The target was an HMA domain-containing protein from Terriglobus.

Target sequence: MTTVDVLYHFEIAPSERSVLAIARIREVYGIRRVTLDERAKTIGLEYDATRLAEPAVRQLVRRAGVMLVDPPSPEEPLEIDDPAVAQA

Starting nanobody, numbered sequentially along the chain: QVKLEESGGGLVQAGGSLRLSCAASGRTSSIYLMGWFRQTPGKERELVAAIFSRSGNTHYADSVKGRFTISRDNAKSTVYLQMNSLKPEDTAVYYCAALLFRGGSDYWGPGTQVTVSS

All structures and binding effects described here came from computational prediction, not from measurement.

## Design 1: L100F and F101R

Predicted binding with the CDR3 swaps L100F and F101R improved greatly, and this design became the template. Binder residue 100 only grazed target Leu36, before and after. Phe101 had rested against target Glu38, whereas Arg101 formed a salt bridge and a backbone hydrogen bond with it. Binder Gly103 also gained a backbone bond to Leu36. Closer pairing of CDR3 with the target's strand and adjoining loop may explain the gain, but neither swap could be credited alone.

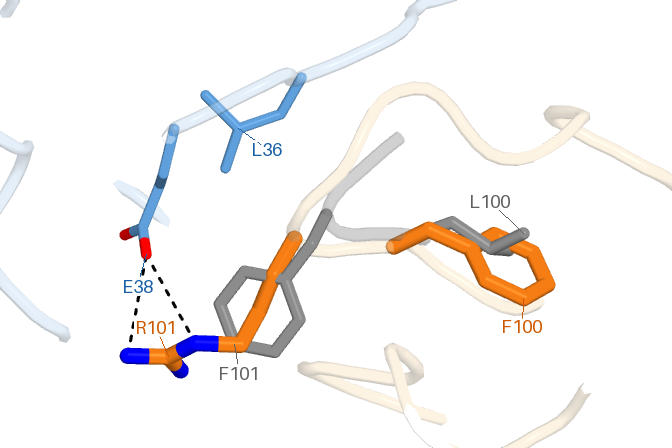
L100F and F101R beside target Leu36 and Glu38, with old side chains in gray, new ones in orange and target residues in blue. Only one of the repeated predictions is pictured each time, with dashes for its possible hydrogen bonds; a bond that most other predictions lack is treated as absent in the text.

## Design 2: G103R

Relative to the template, G103R in CDR3 weakened the predicted association and was not kept. The backbone hydrogen bond from Gly103 to target Leu36 disappeared, and the arginine merely brushed target Leu36 and Asp37. Glycine, having no side chain, may have let the two backbones approach closely enough to pair.

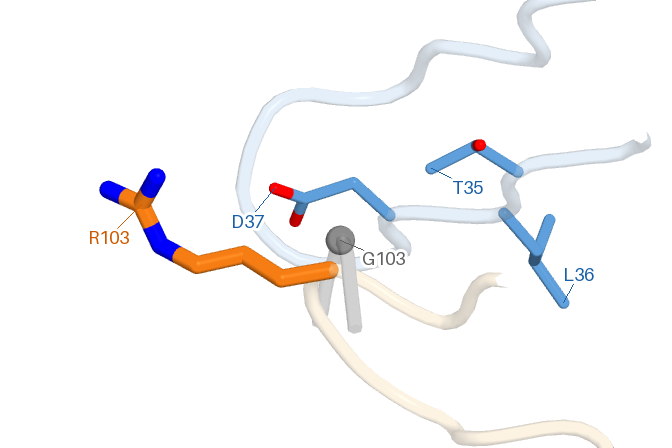
G103R with target Thr35, Leu36 and Asp37.

## Design 3: G103M

As a result of G103M, much predicted affinity was lost, and glycine stayed. Methionine also gave up the bond to target Leu36 and lay only loosely along the strand. Binder Arg45 lost a hydrogen bond to the backbone of target Arg26, while binder Tyr32 gained one to target Glu38. Since charged and nonpolar replacements both fared worse, bulk was the likely problem.

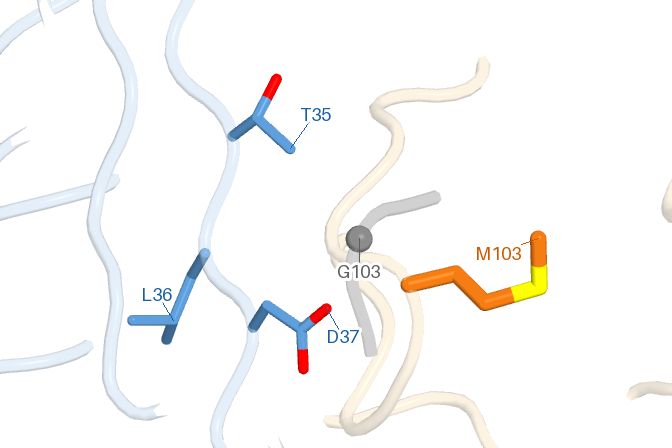
G103M with target Thr35, Leu36 and Asp37.

## Design 4: F52I and H59Q

Modelled binding with the CDR2 swaps F52I and H59Q worsened sharply, and neither was retained. Phe52 had covered Glu16 and Val19 on the target helix, whereas Ile52 met Glu16 and Leu20. Gln59 touched target Leu20 as histidine had. Losing the broad aromatic face over Val19 was a plausible cause, although the swaps were not separated.

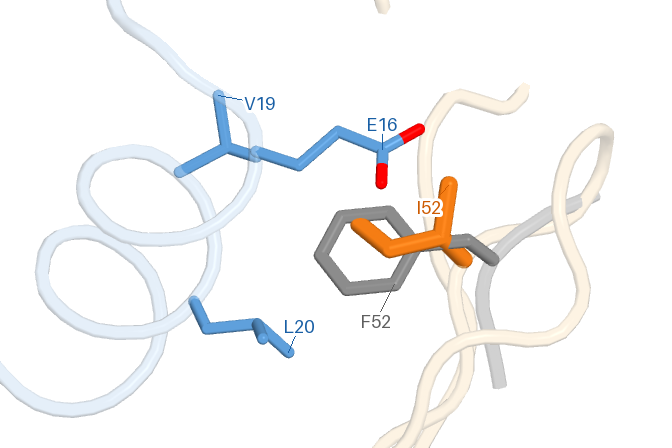
F52I with target Glu16, Val19 and Leu20.

## Design 5: L33H

L33H in CDR1 greatly weakened the computed association, leaving the template unchanged. Leu33 had made a hydrophobic contact with target Leu20. Histidine lost it and made only marginal contact with target Val19 and Ala23. A polar ring was probably a poor match for this nonpolar face of the helix.

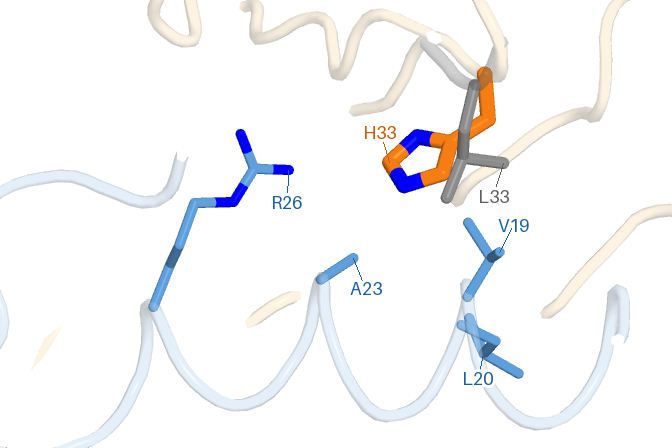
L33H with target Val19, Leu20, Ala23 and Arg26.

## Design 6: R101Q

With R101Q, predicted affinity fell, and the swap was dropped. Glutamine kept neither the salt bridge nor the backbone bond to target Glu38. Binder Gly103 and Tyr32 both lost their contacts with target Leu36, and binder Phe37 lost its contact with target Glu27. The spread of these losses suggested a loosening that reached beyond the swapped side chain.

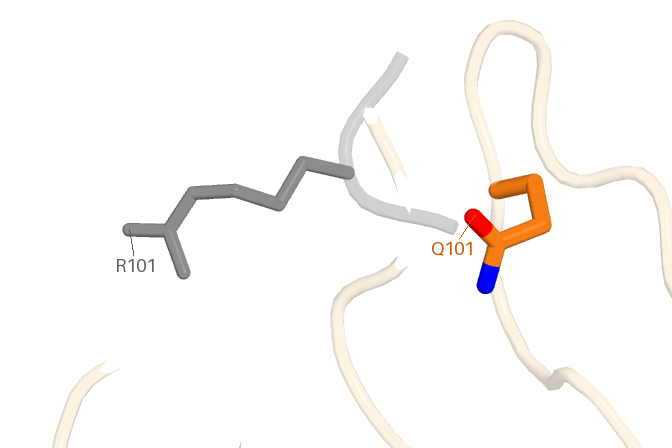
R101Q, with the old binder laid onto the new pose and no target residue near enough to draw.

## Design 7: R101L

Predicted binding with R101L worsened, so arginine remained. Leucine preserved the backbone bond to target Glu38 and lay against both Glu38 and Leu36. It could not form the salt bridge, however, and binder Tyr32 lost contact with target Leu36. The new hydrophobic contact apparently did not make up for these losses.

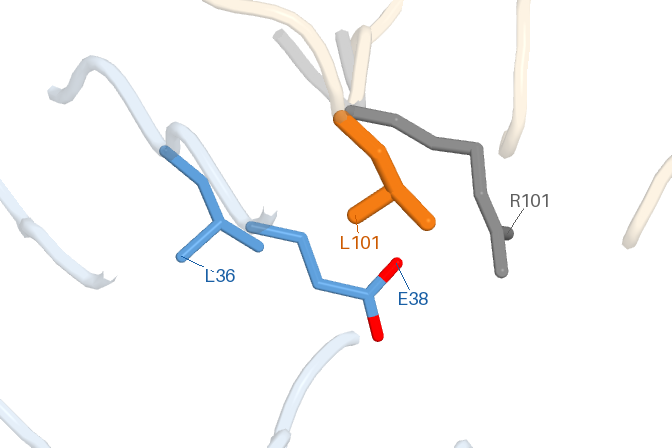
R101L with target Leu36 and Glu38.

## Design 8: G104E

Relative to the template, G104E in CDR3 strengthened the modelled association and was carried forward. Glycine and glutamate each made only glancing contact with target Thr35, so the contacts did not explain the gain. Unlike its neighbor at 103, this binder position accepted a sizeable side chain.

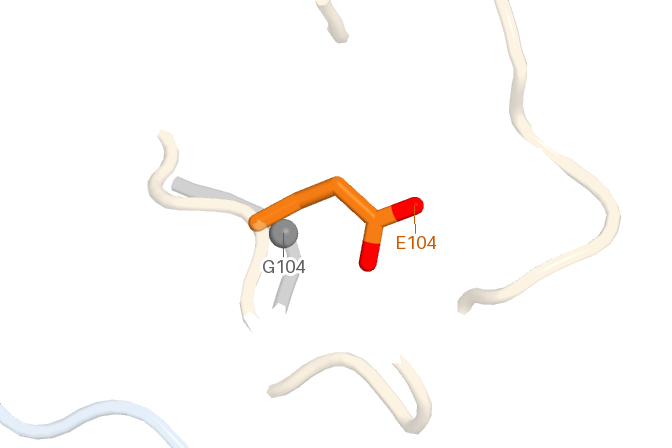
G104E, with no target residue near enough to draw.

## Design 9: R101L

When R101L was made on the template containing Glu104, predicted affinity dropped steeply, and the swap was discarded. Leucine again kept the backbone bond to target Glu38 without the salt bridge. This time binder Tyr32 lost both target Leu36 and Glu38, and binder Leu33 lost target Leu20. The disturbance of CDR1 may have added to the cost.

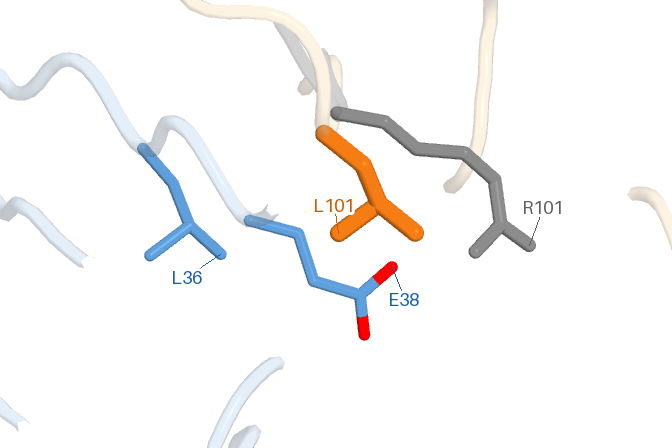
R101L with target Leu36 and Glu38.

## Design 10: R101Y

Computed binding with R101Y worsened, and the template stood. Tyrosine retained the backbone bond and leaned on target Glu38, but offered no charge to pair with it. Binder Tyr32 lost its own contact with Glu38, while binder Leu99 gained one with target Ala23. The tyrosine ring seemingly replaced only part of what arginine had supplied.

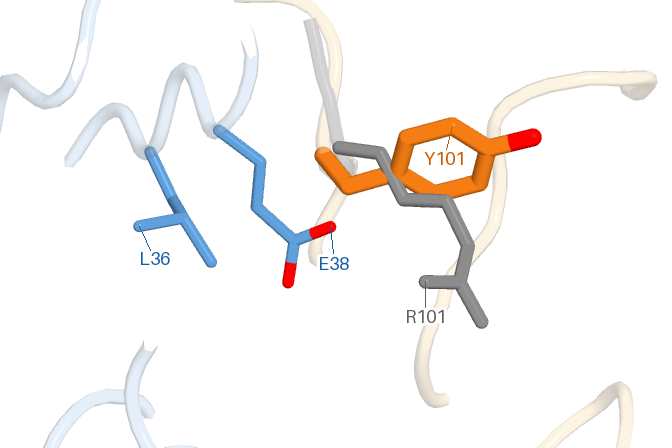
R101Y with target Leu36 and Glu38.

## Design 11: S105F

S105F in CDR3 markedly weakened the predicted association and was not adopted. Serine had sat against Arg33 on the target strand, whereas phenylalanine lay against Ala23 on the helix. Binder Ala98 lost its backbone hydrogen bond to target Arg26, although binder Tyr32 gained a hydrogen bond to target Glu38. The large ring probably forced the loop to rearrange.

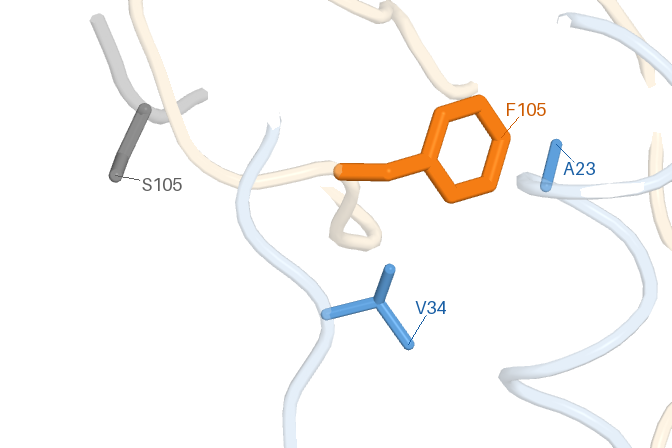
S105F with target Ala23 and Val34, the old binder laid onto the new pose.

## Design 12: S105D

As a result of S105D, predicted affinity was neither gained nor lost, and serine stayed. Aspartate kept the contact with target Arg33 and added a salt bridge to it. A small polar residue thus appeared to fit here. The charge pair brought no clear benefit, perhaps because such pairs must compete with water.

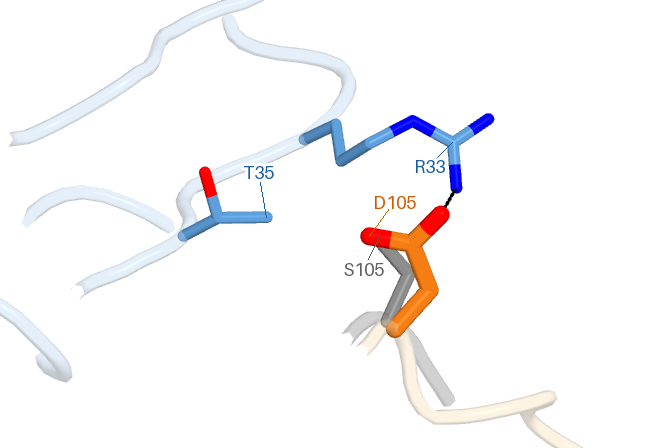
S105D with target Arg33 and Thr35.

## Design 13: Y107K

Modelled binding with Y107K in CDR3 improved, and this design became the template. Neither tyrosine nor lysine touched the target consistently, so the effect was presumably indirect. Binder Asp106 settled against target Arg26, and binder Arg101 against target Glu38. In exchange, binder Ala98 lost its bond to Arg26, binder Tyr32 lost contact with Glu38, and binder Arg45 came near the like-charged Arg26. Which shift mattered was unclear.

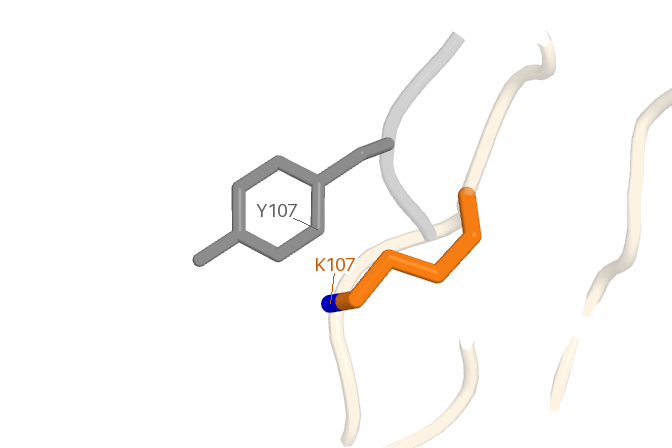
Y107K, with the old binder laid onto the new pose and no target residue near enough to draw.

## Design 14: Y32K and S55A

Together, Y32K in CDR1 and S55A in CDR2 did not appreciably alter the predicted association, and neither was kept. Lys32 retained tyrosine's contact with target Val19 but exchanged Leu36 for a salt bridge to Glu38, while binder Arg101 lost its bridge to that residue. Ala55 lacked the hydroxyl that had bonded to target Glu16. The salt bridge had in effect changed hands, and opposing effects of the two swaps could not be excluded.

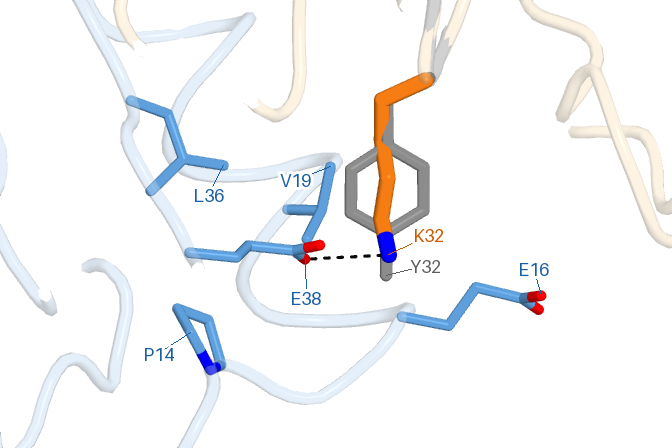
Y32K with target Pro14, Glu16, Val19, Leu36 and Glu38.

## Design 15: L99A

With L99A in CDR3, a large amount of predicted affinity was lost, so leucine was retained. Leu99 had lightly touched target Val19, Ile22, Ala23 and Val34, whereas alanine only skimmed target Arg26. Binder Tyr32 and Leu33 also lost their contacts with target Leu36 and Leu20, respectively. Despite its light contacts, leucine probably filled a hydrophobic space between helix and strand and supported CDR1.

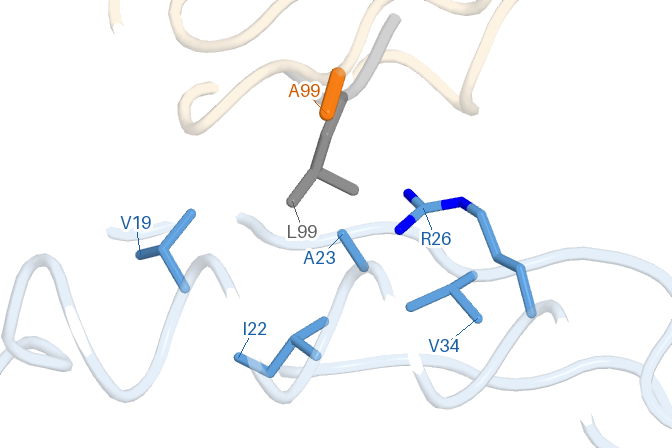
L99A with target Val19, Ile22, Ala23, Arg26 and Val34.

## Design 16: R101L

On the template containing Lys107, predicted binding with R101L worsened, and the swap was set aside. Leucine once more touched target Leu36 and Glu38 and kept the backbone bond, without a salt bridge. Binder Tyr32 lost Leu36, as in both earlier leucine designs, suggesting that the two side chains competed for it.

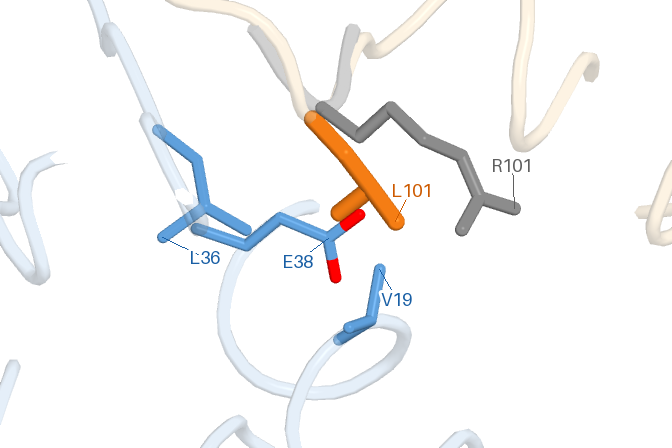
R101L with target Val19, Leu36 and Glu38.

## Design 17: H59R

Relative to the template, H59R in CDR2 left the computed association about the same and was not carried forward. Arginine lay against target Leu20 as histidine had, presumably through the nonpolar part of its side chain. Glutamine had also kept this contact, and the apparent tolerance pointed toward F52I as the costlier swap in Design 4, without proving it.

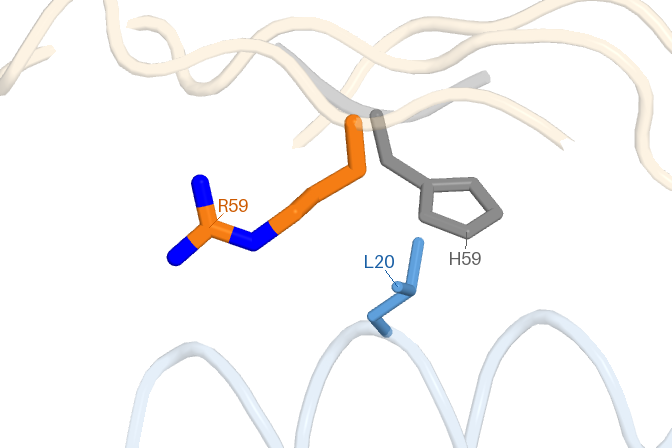
H59R with target Leu20.

## Design 18: R101F

With R101F, which restored the starting residue, predicted affinity was essentially unchanged, and arginine was kept. Phenylalanine lost the salt bridge but preserved the backbone bond and side-chain contact with target Glu38, and binder Leu99 gained contact with target Ala23. The charge was therefore dispensable on this template, so the bridge alone was unlikely to explain the earlier results at 101. Phenylalanine left the contacts of binder Tyr32 intact, unlike glutamine, leucine and tyrosine, which may account for the difference.

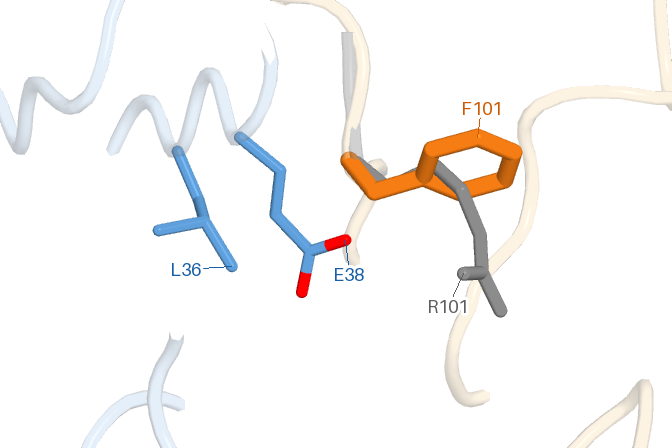
R101F with target Leu36 and Glu38.

## Final design and target preferences

Design 13 was the best overall. It carried L100F, F101R, G104E and Y107K and was predicted to bind far better than the starting nanobody, with a confidently modelled interface.

Final sequence: QVKLEESGGGLVQAGGSLRLSCAASGRTSSIYLMGWFRQTPGKERELVAAIFSRSGNTHYADSVKGRFTISRDNAKSTVYLQMNSLKPEDTAVYYCAALFRRGESDKWGPGTQVTVSS

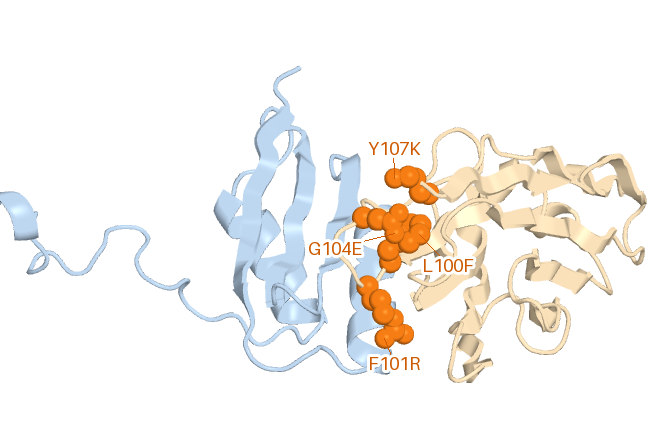
The final complex, with the target in pale blue, the binder in pale orange and side chains that differ from the start as orange spheres.

Along the target's strand and adjoining loop, the predictions favored backbone pairing: binder Arg101 with Glu38, Gly103 with Leu36, and Asp106 with Val34. This was best served by glycine at 103, a small polar residue at 105, and arginine or phenylalanine at 101. Glutamate at 104 and lysine at 107 were also favored, although neither made a firm contact.

On the target helix, the predictions favored hydrophobic cover of Val19, Leu20 and Ala23, with leucines at binder positions 33 and 99 and probably an aromatic ring at 52. Binder Ser55 and Asn57 hydrogen-bonded to target Glu16, while framework Phe37, Leu47 and Trp108 met the target's Arg24, Arg26 and Glu27, and binder Asp106 formed a salt bridge with Arg26.

The changes to avoid, according to the predictions, were bulk at binder positions 103 and 105, a polar ring at 33, truncation at 99, and glutamine, leucine or tyrosine at 101. New salt bridges were no assurance of stronger predicted binding, and preserving backbone pairing and hydrophobic fit appeared to matter more.